The target was a MerR family transcriptional regulator from Selenomonadaceae.

Target sequence: MHEELLDAGCSPACQAEYDALPDDAARLCYLKRHRRRLVDELHRQQEKLSCLDYMIFELEQRGKGRDIV

Starting antibody Fv, with heavy and light chains each numbered sequentially: VH: EVQLVQSGAEVKKPGESLKISCKGSGYFFTLFYIGWVRQMPGKGLEWMGYIYPGDSEIRYSEKFKVQVTISADKSISTAYLQWSSLKASDTAMYYCARAHKYLDEPERFKVWGQGTLVTVSS VL: DIVMTQTPLSLSVTPGQPASISCRSSQSVQDDYATDLLHWYLQKPGQSPQLLIYEADFRHSGVPDRFSGSGSGTDFTLKISRVEAEDVGVYYCMQNFNGRITFGQGTKVEIK

All structures and outcomes described here were predicted by computation, not measured.

The first mutant combined heavy Y102V, in CDR-H3, with light D57S, in CDR-L2. The starting design could not be placed reliably on the target, so neither original residue had known partners. As far as predicted binding went, the pair was about neutral. The mutant's placement was also uncertain, leaving no contacts to interpret, and the starting design remained the current lead.

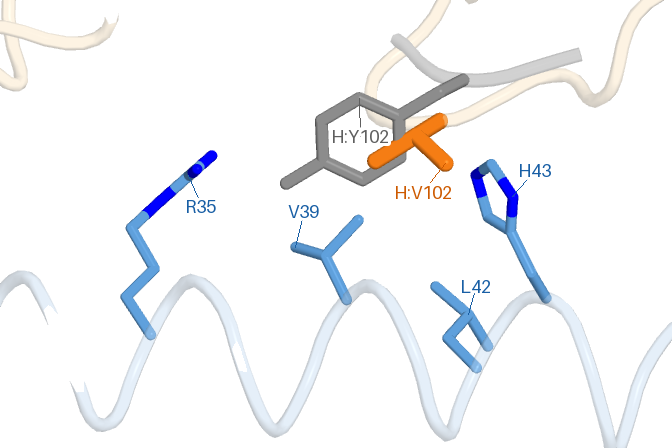
Heavy Y102V is shown with target Arg35, Val39, Leu42 and His43, with the old side chain gray, the new one orange and target residues blue. The close-ups each come from a single predicted structure, whose polar contacts are dashed; some don't hold up in repeat predictions, and the text doesn't count them.

Heavy G26M and L31Y altered two CDR-H1 residues whose partners were likewise unknown. Grafting them onto the current lead greatly improved its predicted grip, and both were carried forward. A defined binding mode emerged, with heavy Met26 against target Tyr54. Heavy Tyr31 lay across target Leu49, Ser50 and Asp53, hydrogen-bonding to Asp53 and, through its backbone, to Gln46. A ring tipped with a hydroxyl plausibly suited this partly polar helical surface, although either swap could have driven the gain.

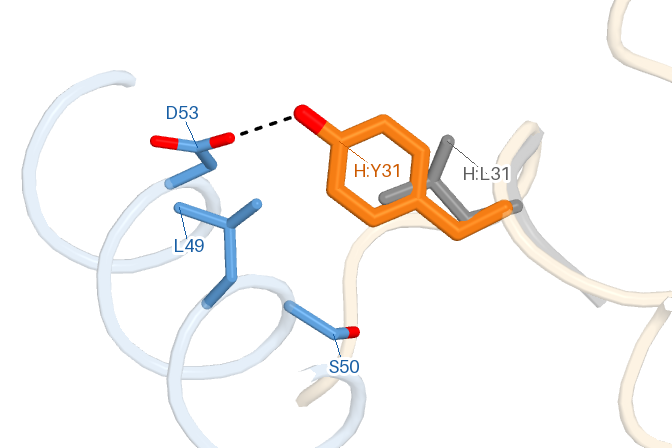
Heavy L31Y is shown with target Leu49, Ser50 and Asp53.

The next mutant carried heavy F32Y, heavy H100Y and light H60D. Heavy Phe32 had touched target Gln46, Glu47 and Ser50, while heavy His100, in CDR-H3, had touched target His43 and Gln46 and hydrogen-bonded to Glu47. Light His60 had no lasting partner. In terms of predicted binding, the mutant was superior, and it became the current lead. Both new tyrosines hydrogen-bonded to target Glu47, while light Asp60 stayed unengaged. An additional donor for that carboxylate may have explained the improvement.

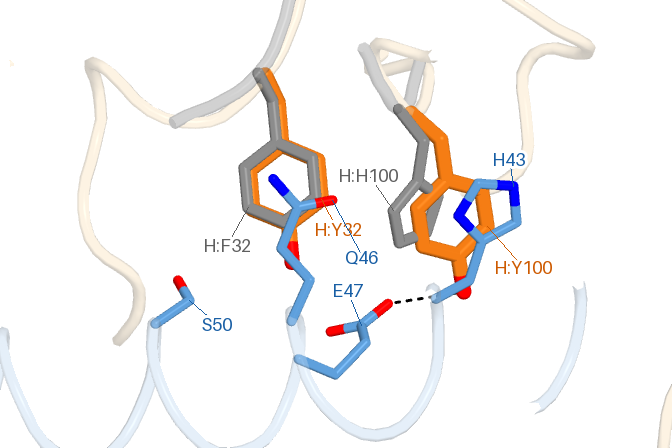
Heavy H100Y and F32Y are shown with target His43, Gln46, Glu47 and Ser50.

Heavy Y31P, Y32F and Y100W replaced the tyrosines bonded to target Asp53 and Glu47. For binding, the combination was predicted to be strongly detrimental. Heavy Pro31 offered only a backbone bond to target Gln46, heavy Phe32 touched target Gln46 and Ser50, and heavy Trp100 bonded to the backbone of target His43. Losing the hydroxyl bonds to both acids was the likely cost.

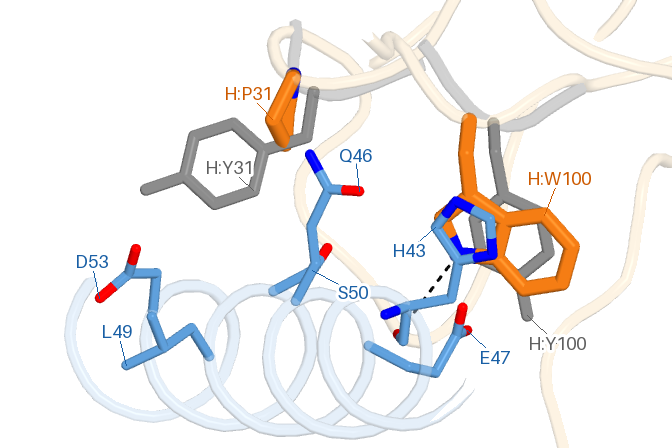
Heavy Y100W and Y31P are shown with target His43, Gln46, Glu47 and Asp53.

Heavy M26W and R98T changed the methionine resting on target Tyr54 and the CDR-H3 arginine salt-bridged to target Glu47. Together they greatly loosened the current lead's modelled grip. Heavy Trp26 still reached target Tyr54, but heavy Thr98 found no stable partner, and heavy Tyr32 lost its bond to target Glu47. Poorer pairing of that acid seemed a likelier cause than the bulkier tryptophan.

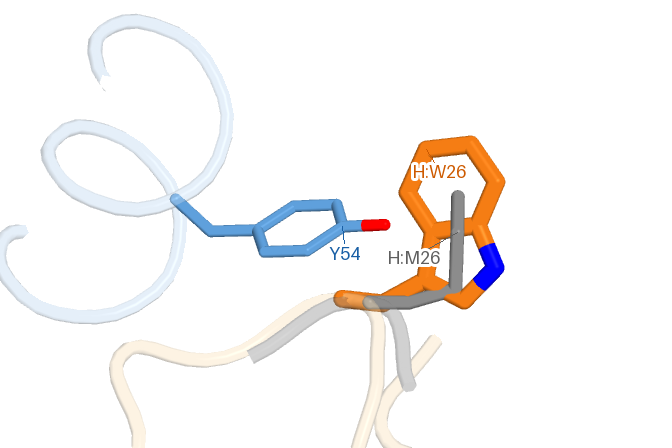
Heavy M26W is shown with target Tyr54.

Heavy Y31F and Y100I exchanged tyrosines that bonded to target Asp53 and Glu47, respectively. The resulting binder was predicted to be inferior to the current lead. Heavy Phe31 touched only target Ser50, and heavy Ile100 met target His43 and Gln46. Neither side chain could donate a hydrogen bond, suggesting that nonpolar bulk alone was insufficient.

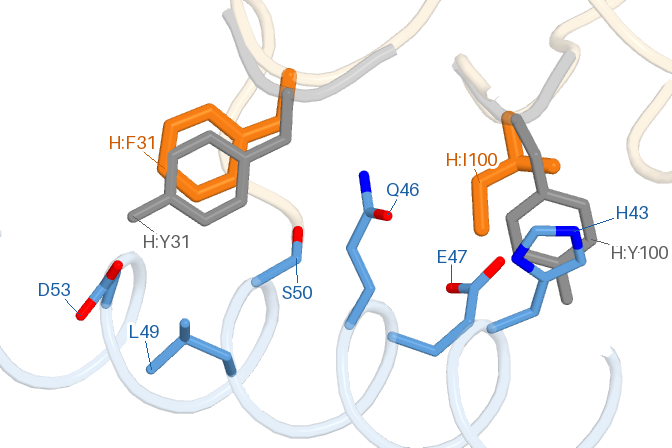
Heavy Y31F and Y100I are shown with target His43, Glu47, Ser50 and Asp53.

Heavy Y31L and Y100H returned the same two partners of target Asp53 and Glu47 to their starting identities. The computed effect on binding was strongly detrimental. Heavy Leu31 contacted target Gln46 and Ser50 but missed Asp53, and heavy His100 touched only target His43, without recovering its earlier bond to Glu47. Both acids had again lost a partner, probably accounting for the decline.

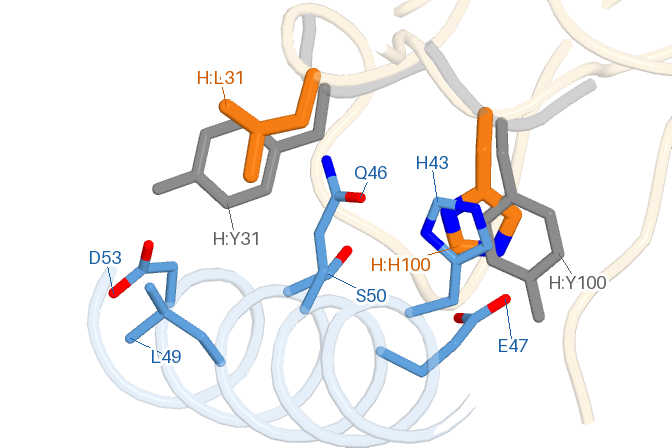
Heavy Y31L and Y100H are shown with target His43, Glu47, Ser50 and Asp53.

Another mutant joined heavy F28N to light Y33E and E55W. Heavy Phe28 had touched target Ser50, Asp53 and Phe57; light Tyr33, in CDR-L1, had rested on target Arg35; and light Glu55 had salt-bridged target Arg36. These swaps left the predicted grip essentially unchanged and were not retained. Heavy Asn28 hydrogen-bonded to target Asp53, light Glu33 stayed against target Arg35, and light Trp55 covered target Arg36, Val39 and Asp40. The new contacts may have offset the lost salt bridge.

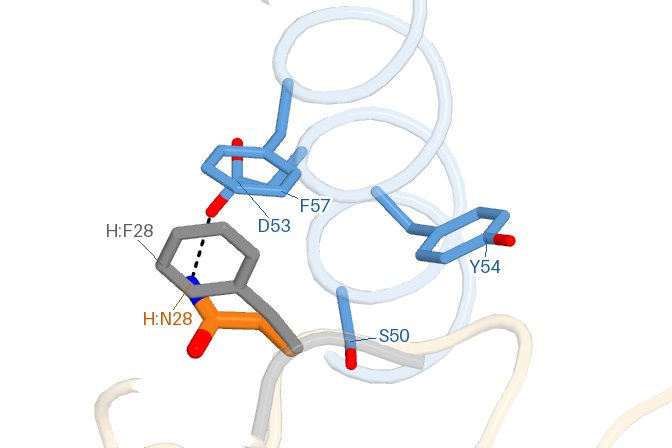
Heavy F28N is shown with target Ser50, Asp53, Tyr54 and Phe57.

Heavy Y31N and light T35D replaced the ring spanning target Leu49, Ser50 and Asp53 and a threonine that grazed target Arg36. In modelled binding, this mutant was far inferior to the current lead. Light Asp35 formed salt bridges with target Arg35 and Arg36, but heavy Asn31 made only a backbone bond to target Gln46. The added charge pairs apparently could not compensate for the missing tyrosine.

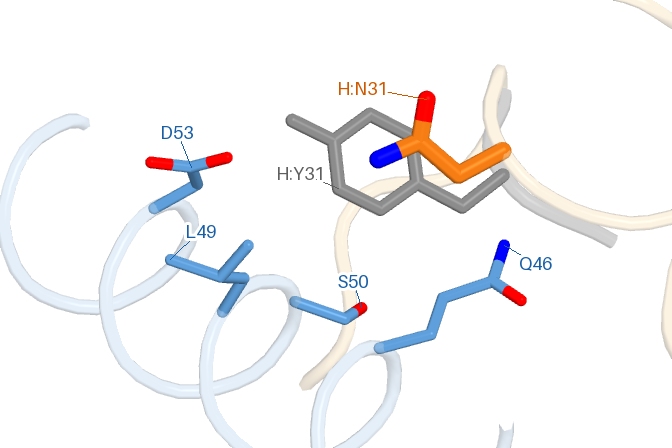
Heavy Y31N is shown with target Gln46, Leu49, Ser50 and Asp53.

Heavy Y102R was paired with light E55A. The tyrosine had hydrogen-bonded to target Arg35 and lain against Val39, Leu42 and His43, while the glutamate had engaged target Arg36. As far as predicted binding went, the pair was severely detrimental. The antibody could no longer be positioned with confidence. Adding a positive charge and removing a negative one near target arginines may have been unfavorable, but no contacts were available to confirm this.

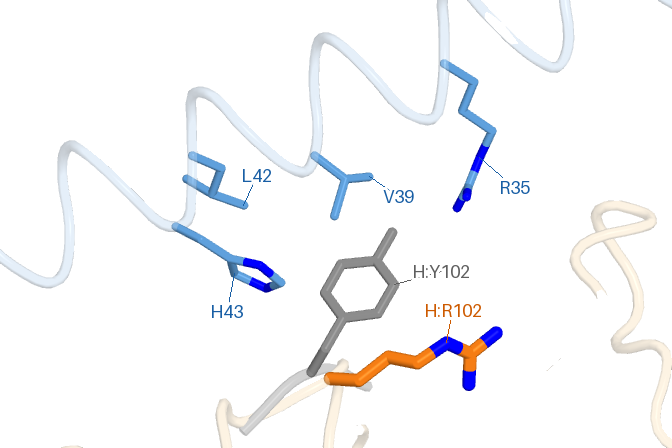
Heavy Y102R is shown with target Arg35, Val39, Leu42 and His43.

Heavy Y31L then appeared with light F58Y. The heavy tyrosine had bonded to target Asp53, and the light phenylalanine had spanned target Arg33, Arg36 and Asp40. Grafting on these swaps sharply loosened the computed grip. Heavy Leu31 missed target Leu49 and Asp53, light Tyr58 retained only target Arg36, and light Asp57 lost its salt bridge to target Arg33. Losses on both chains probably contributed.

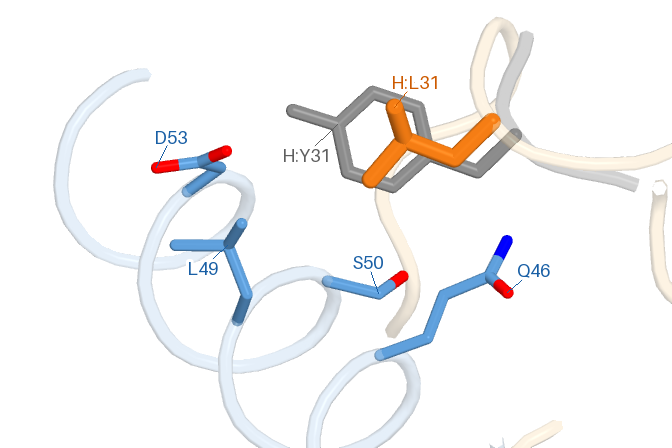
Heavy Y31L is shown with target Gln46, Leu49, Ser50 and Asp53.

Heavy E105K and K110Q altered two CDR-H3 residues with no persistent target contact. In terms of expected binding, the mutant was superior, and it became the current lead. Heavy Lys105 remained unengaged, and heavy Gln110 only brushed target Glu47. Direct contacts did not explain the gain, which might have reflected loop shape or charge distribution.

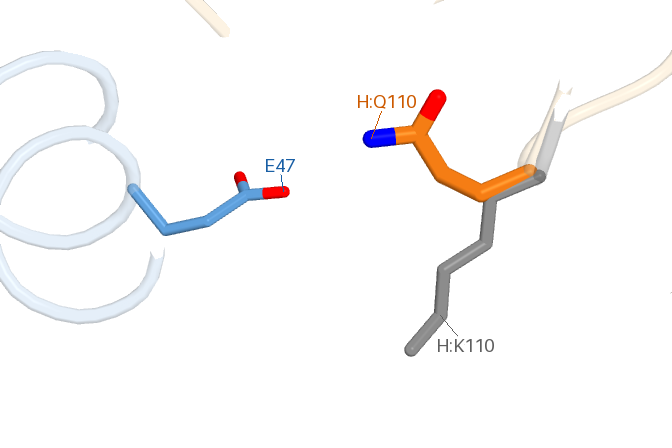
Heavy K110Q is shown with target Glu47.

Heavy F28Y and Y31P changed two CDR-H1 rings that lay against target Ser50 and Asp53. The predicted effect on binding was strongly detrimental. Heavy Tyr28 preserved the phenylalanine's contacts, whereas heavy Pro31 kept only the backbone bond to target Gln46. The proline was therefore the more probable cause.

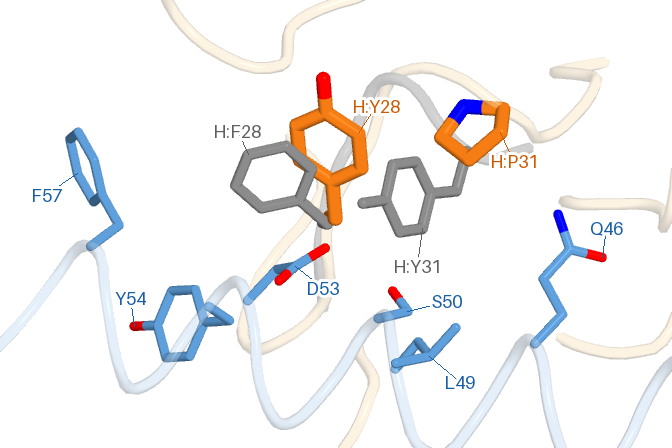
Heavy F28Y and Y31P are shown with target Gln46, Leu49, Ser50 and Asp53.

Heavy Y32H and Q110K replaced a tyrosine hydrogen-bonded to target Glu47 and the glutamine that skimmed the same acid. These swaps greatly weakened the current lead's modelled grip. Heavy His32 bonded to target Ser50 instead, and heavy Lys110 had no lasting partner. The shorter histidine may have been unable to reach the carboxylate, although the reversion to lysine could also have mattered.

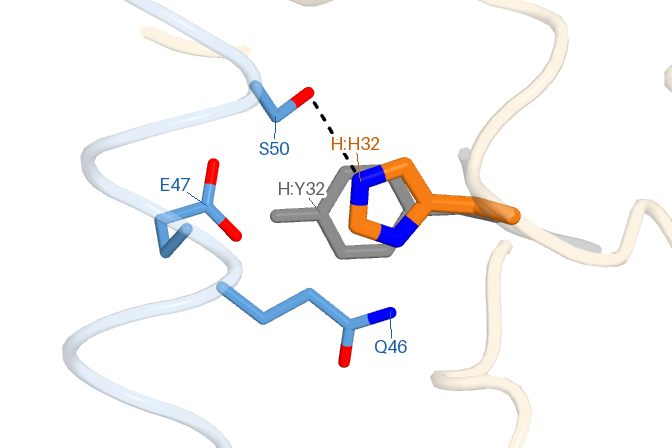
Heavy Y32H is shown with target Gln46, Glu47 and Ser50.

Light Y33I and F58D exchanged one ring lying on target Arg35 and another spanning target Arg33, Arg36 and Asp40. In predicted binding, the mutant was inferior to the current lead. Light Ile33 kept its contact, while light Asp58 salt-bridged target Arg36 but sat close to Asp40. Repulsion between the acids, together with lost contacts to target Arg33, plausibly outweighed the new bridge.

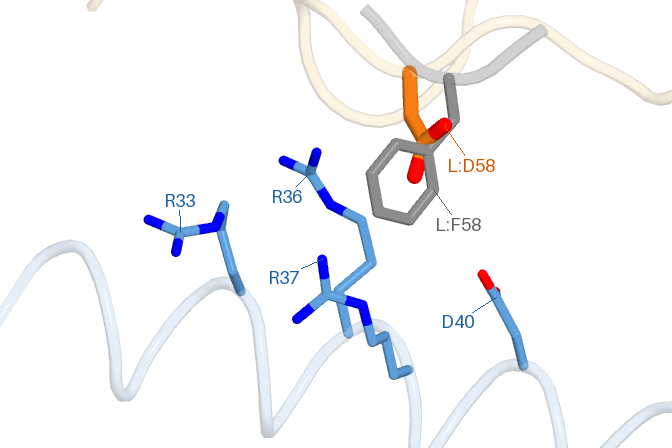
Light F58D is shown with target Arg33, Arg36, Arg37 and Asp40.

Heavy Y27H and light Y33M replaced tyrosines that, respectively, grazed target Ser50 and Tyr54 and rested on target Arg35. For binding, the pair was computed to be strongly detrimental. Heavy His27 settled against target Ser50 and light Met33 still met target Arg35, but heavy Phe28 and Tyr31 each lost some contacts. This suggested that CDR-H1 had shifted.

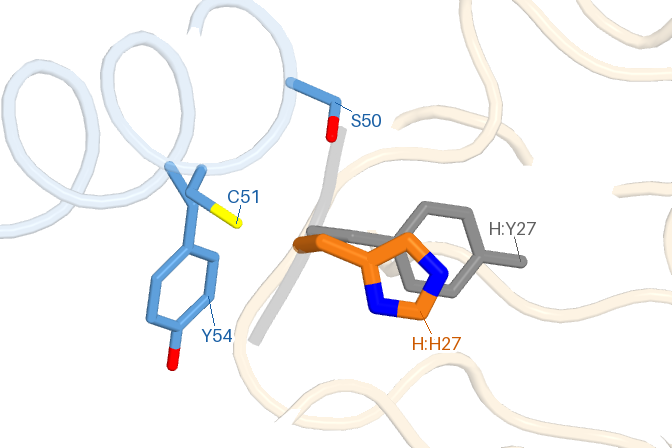
Heavy Y27H is shown with target Ser50, Cys51 and Tyr54.

Heavy Y27T and E107Q changed the same lightly engaged CDR-H1 tyrosine and a glutamate hydrogen-bonded to target His43. Grafting them onto the current lead loosened its predicted grip. Heavy Thr27 reached target Cys51, heavy Gln107 scarcely met target His43, and heavy Tyr31 and Tyr32 lost some packing. Either the missing hydrogen bond or a reseated loop could have been responsible.

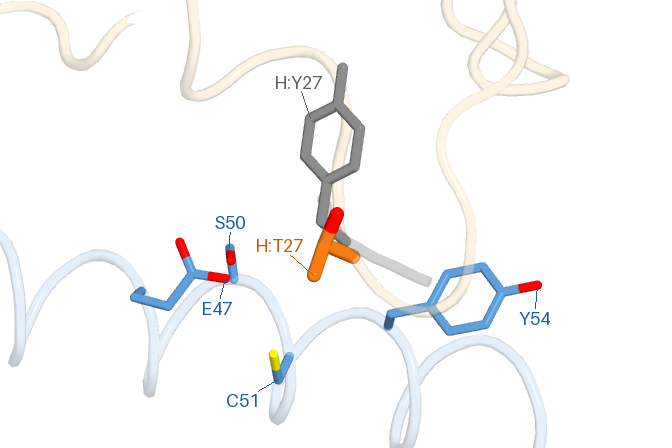
Heavy Y27T is shown with target Glu47, Ser50, Cys51 and Tyr54.

The best design overall carried heavy G26M, L31Y, F32Y, H100Y, E105K and K110Q, together with light H60D. It was predicted to bind far better than the starting design, with moderate confidence in the modelled interface.

Final sequence: VH: EVQLVQSGAEVKKPGESLKISCKGSMYFFTYYYIGWVRQMPGKGLEWMGYIYPGDSEIRYSEKFKVQVTISADKSISTAYLQWSSLKASDTAMYYCARAYKYLDKPERFQVWGQGTLVTVSS VL: DIVMTQTPLSLSVTPGQPASISCRSSQSVQDDYATDLLHWYLQKPGQSPQLLIYEADFRDSGVPDRFSGSGSGTDFTLKISRVEAEDVGVYYCMQNFNGRITFGQGTKVEIK

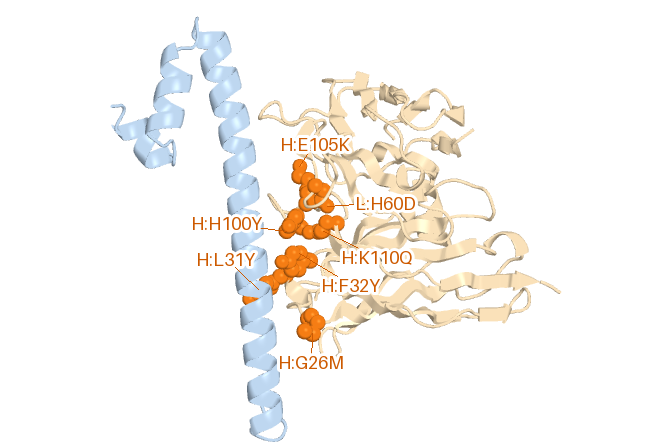
The final complex is shown with the target pale blue, the binder pale orange and side chains that differ from the start as orange spheres.

On this helical target, the predictions favored heavy-chain tyrosines that combined packing with hydrogen bonds to acids. Heavy Tyr31 served target Asp53, while heavy Tyr32 and Tyr100 joined heavy Arg98 around target Glu47. Every mutant that replaced heavy Tyr31 fared worse, although none changed it alone. Further support came from heavy Met26 on target Tyr54, heavy Phe28 at target Ser50, and heavy Tyr102 and Glu107 around target His43. At the basic patch of target Arg33 and Arg36, the favored arrangement was acidic light Glu55 and Asp57 beside aromatic light Phe58. The predictions argued against stripping donors from the target's acids, replacing heavy Tyr27 with smaller residues, placing an acid beside target Asp40, or adding positive charge near target Arg35 and Arg36.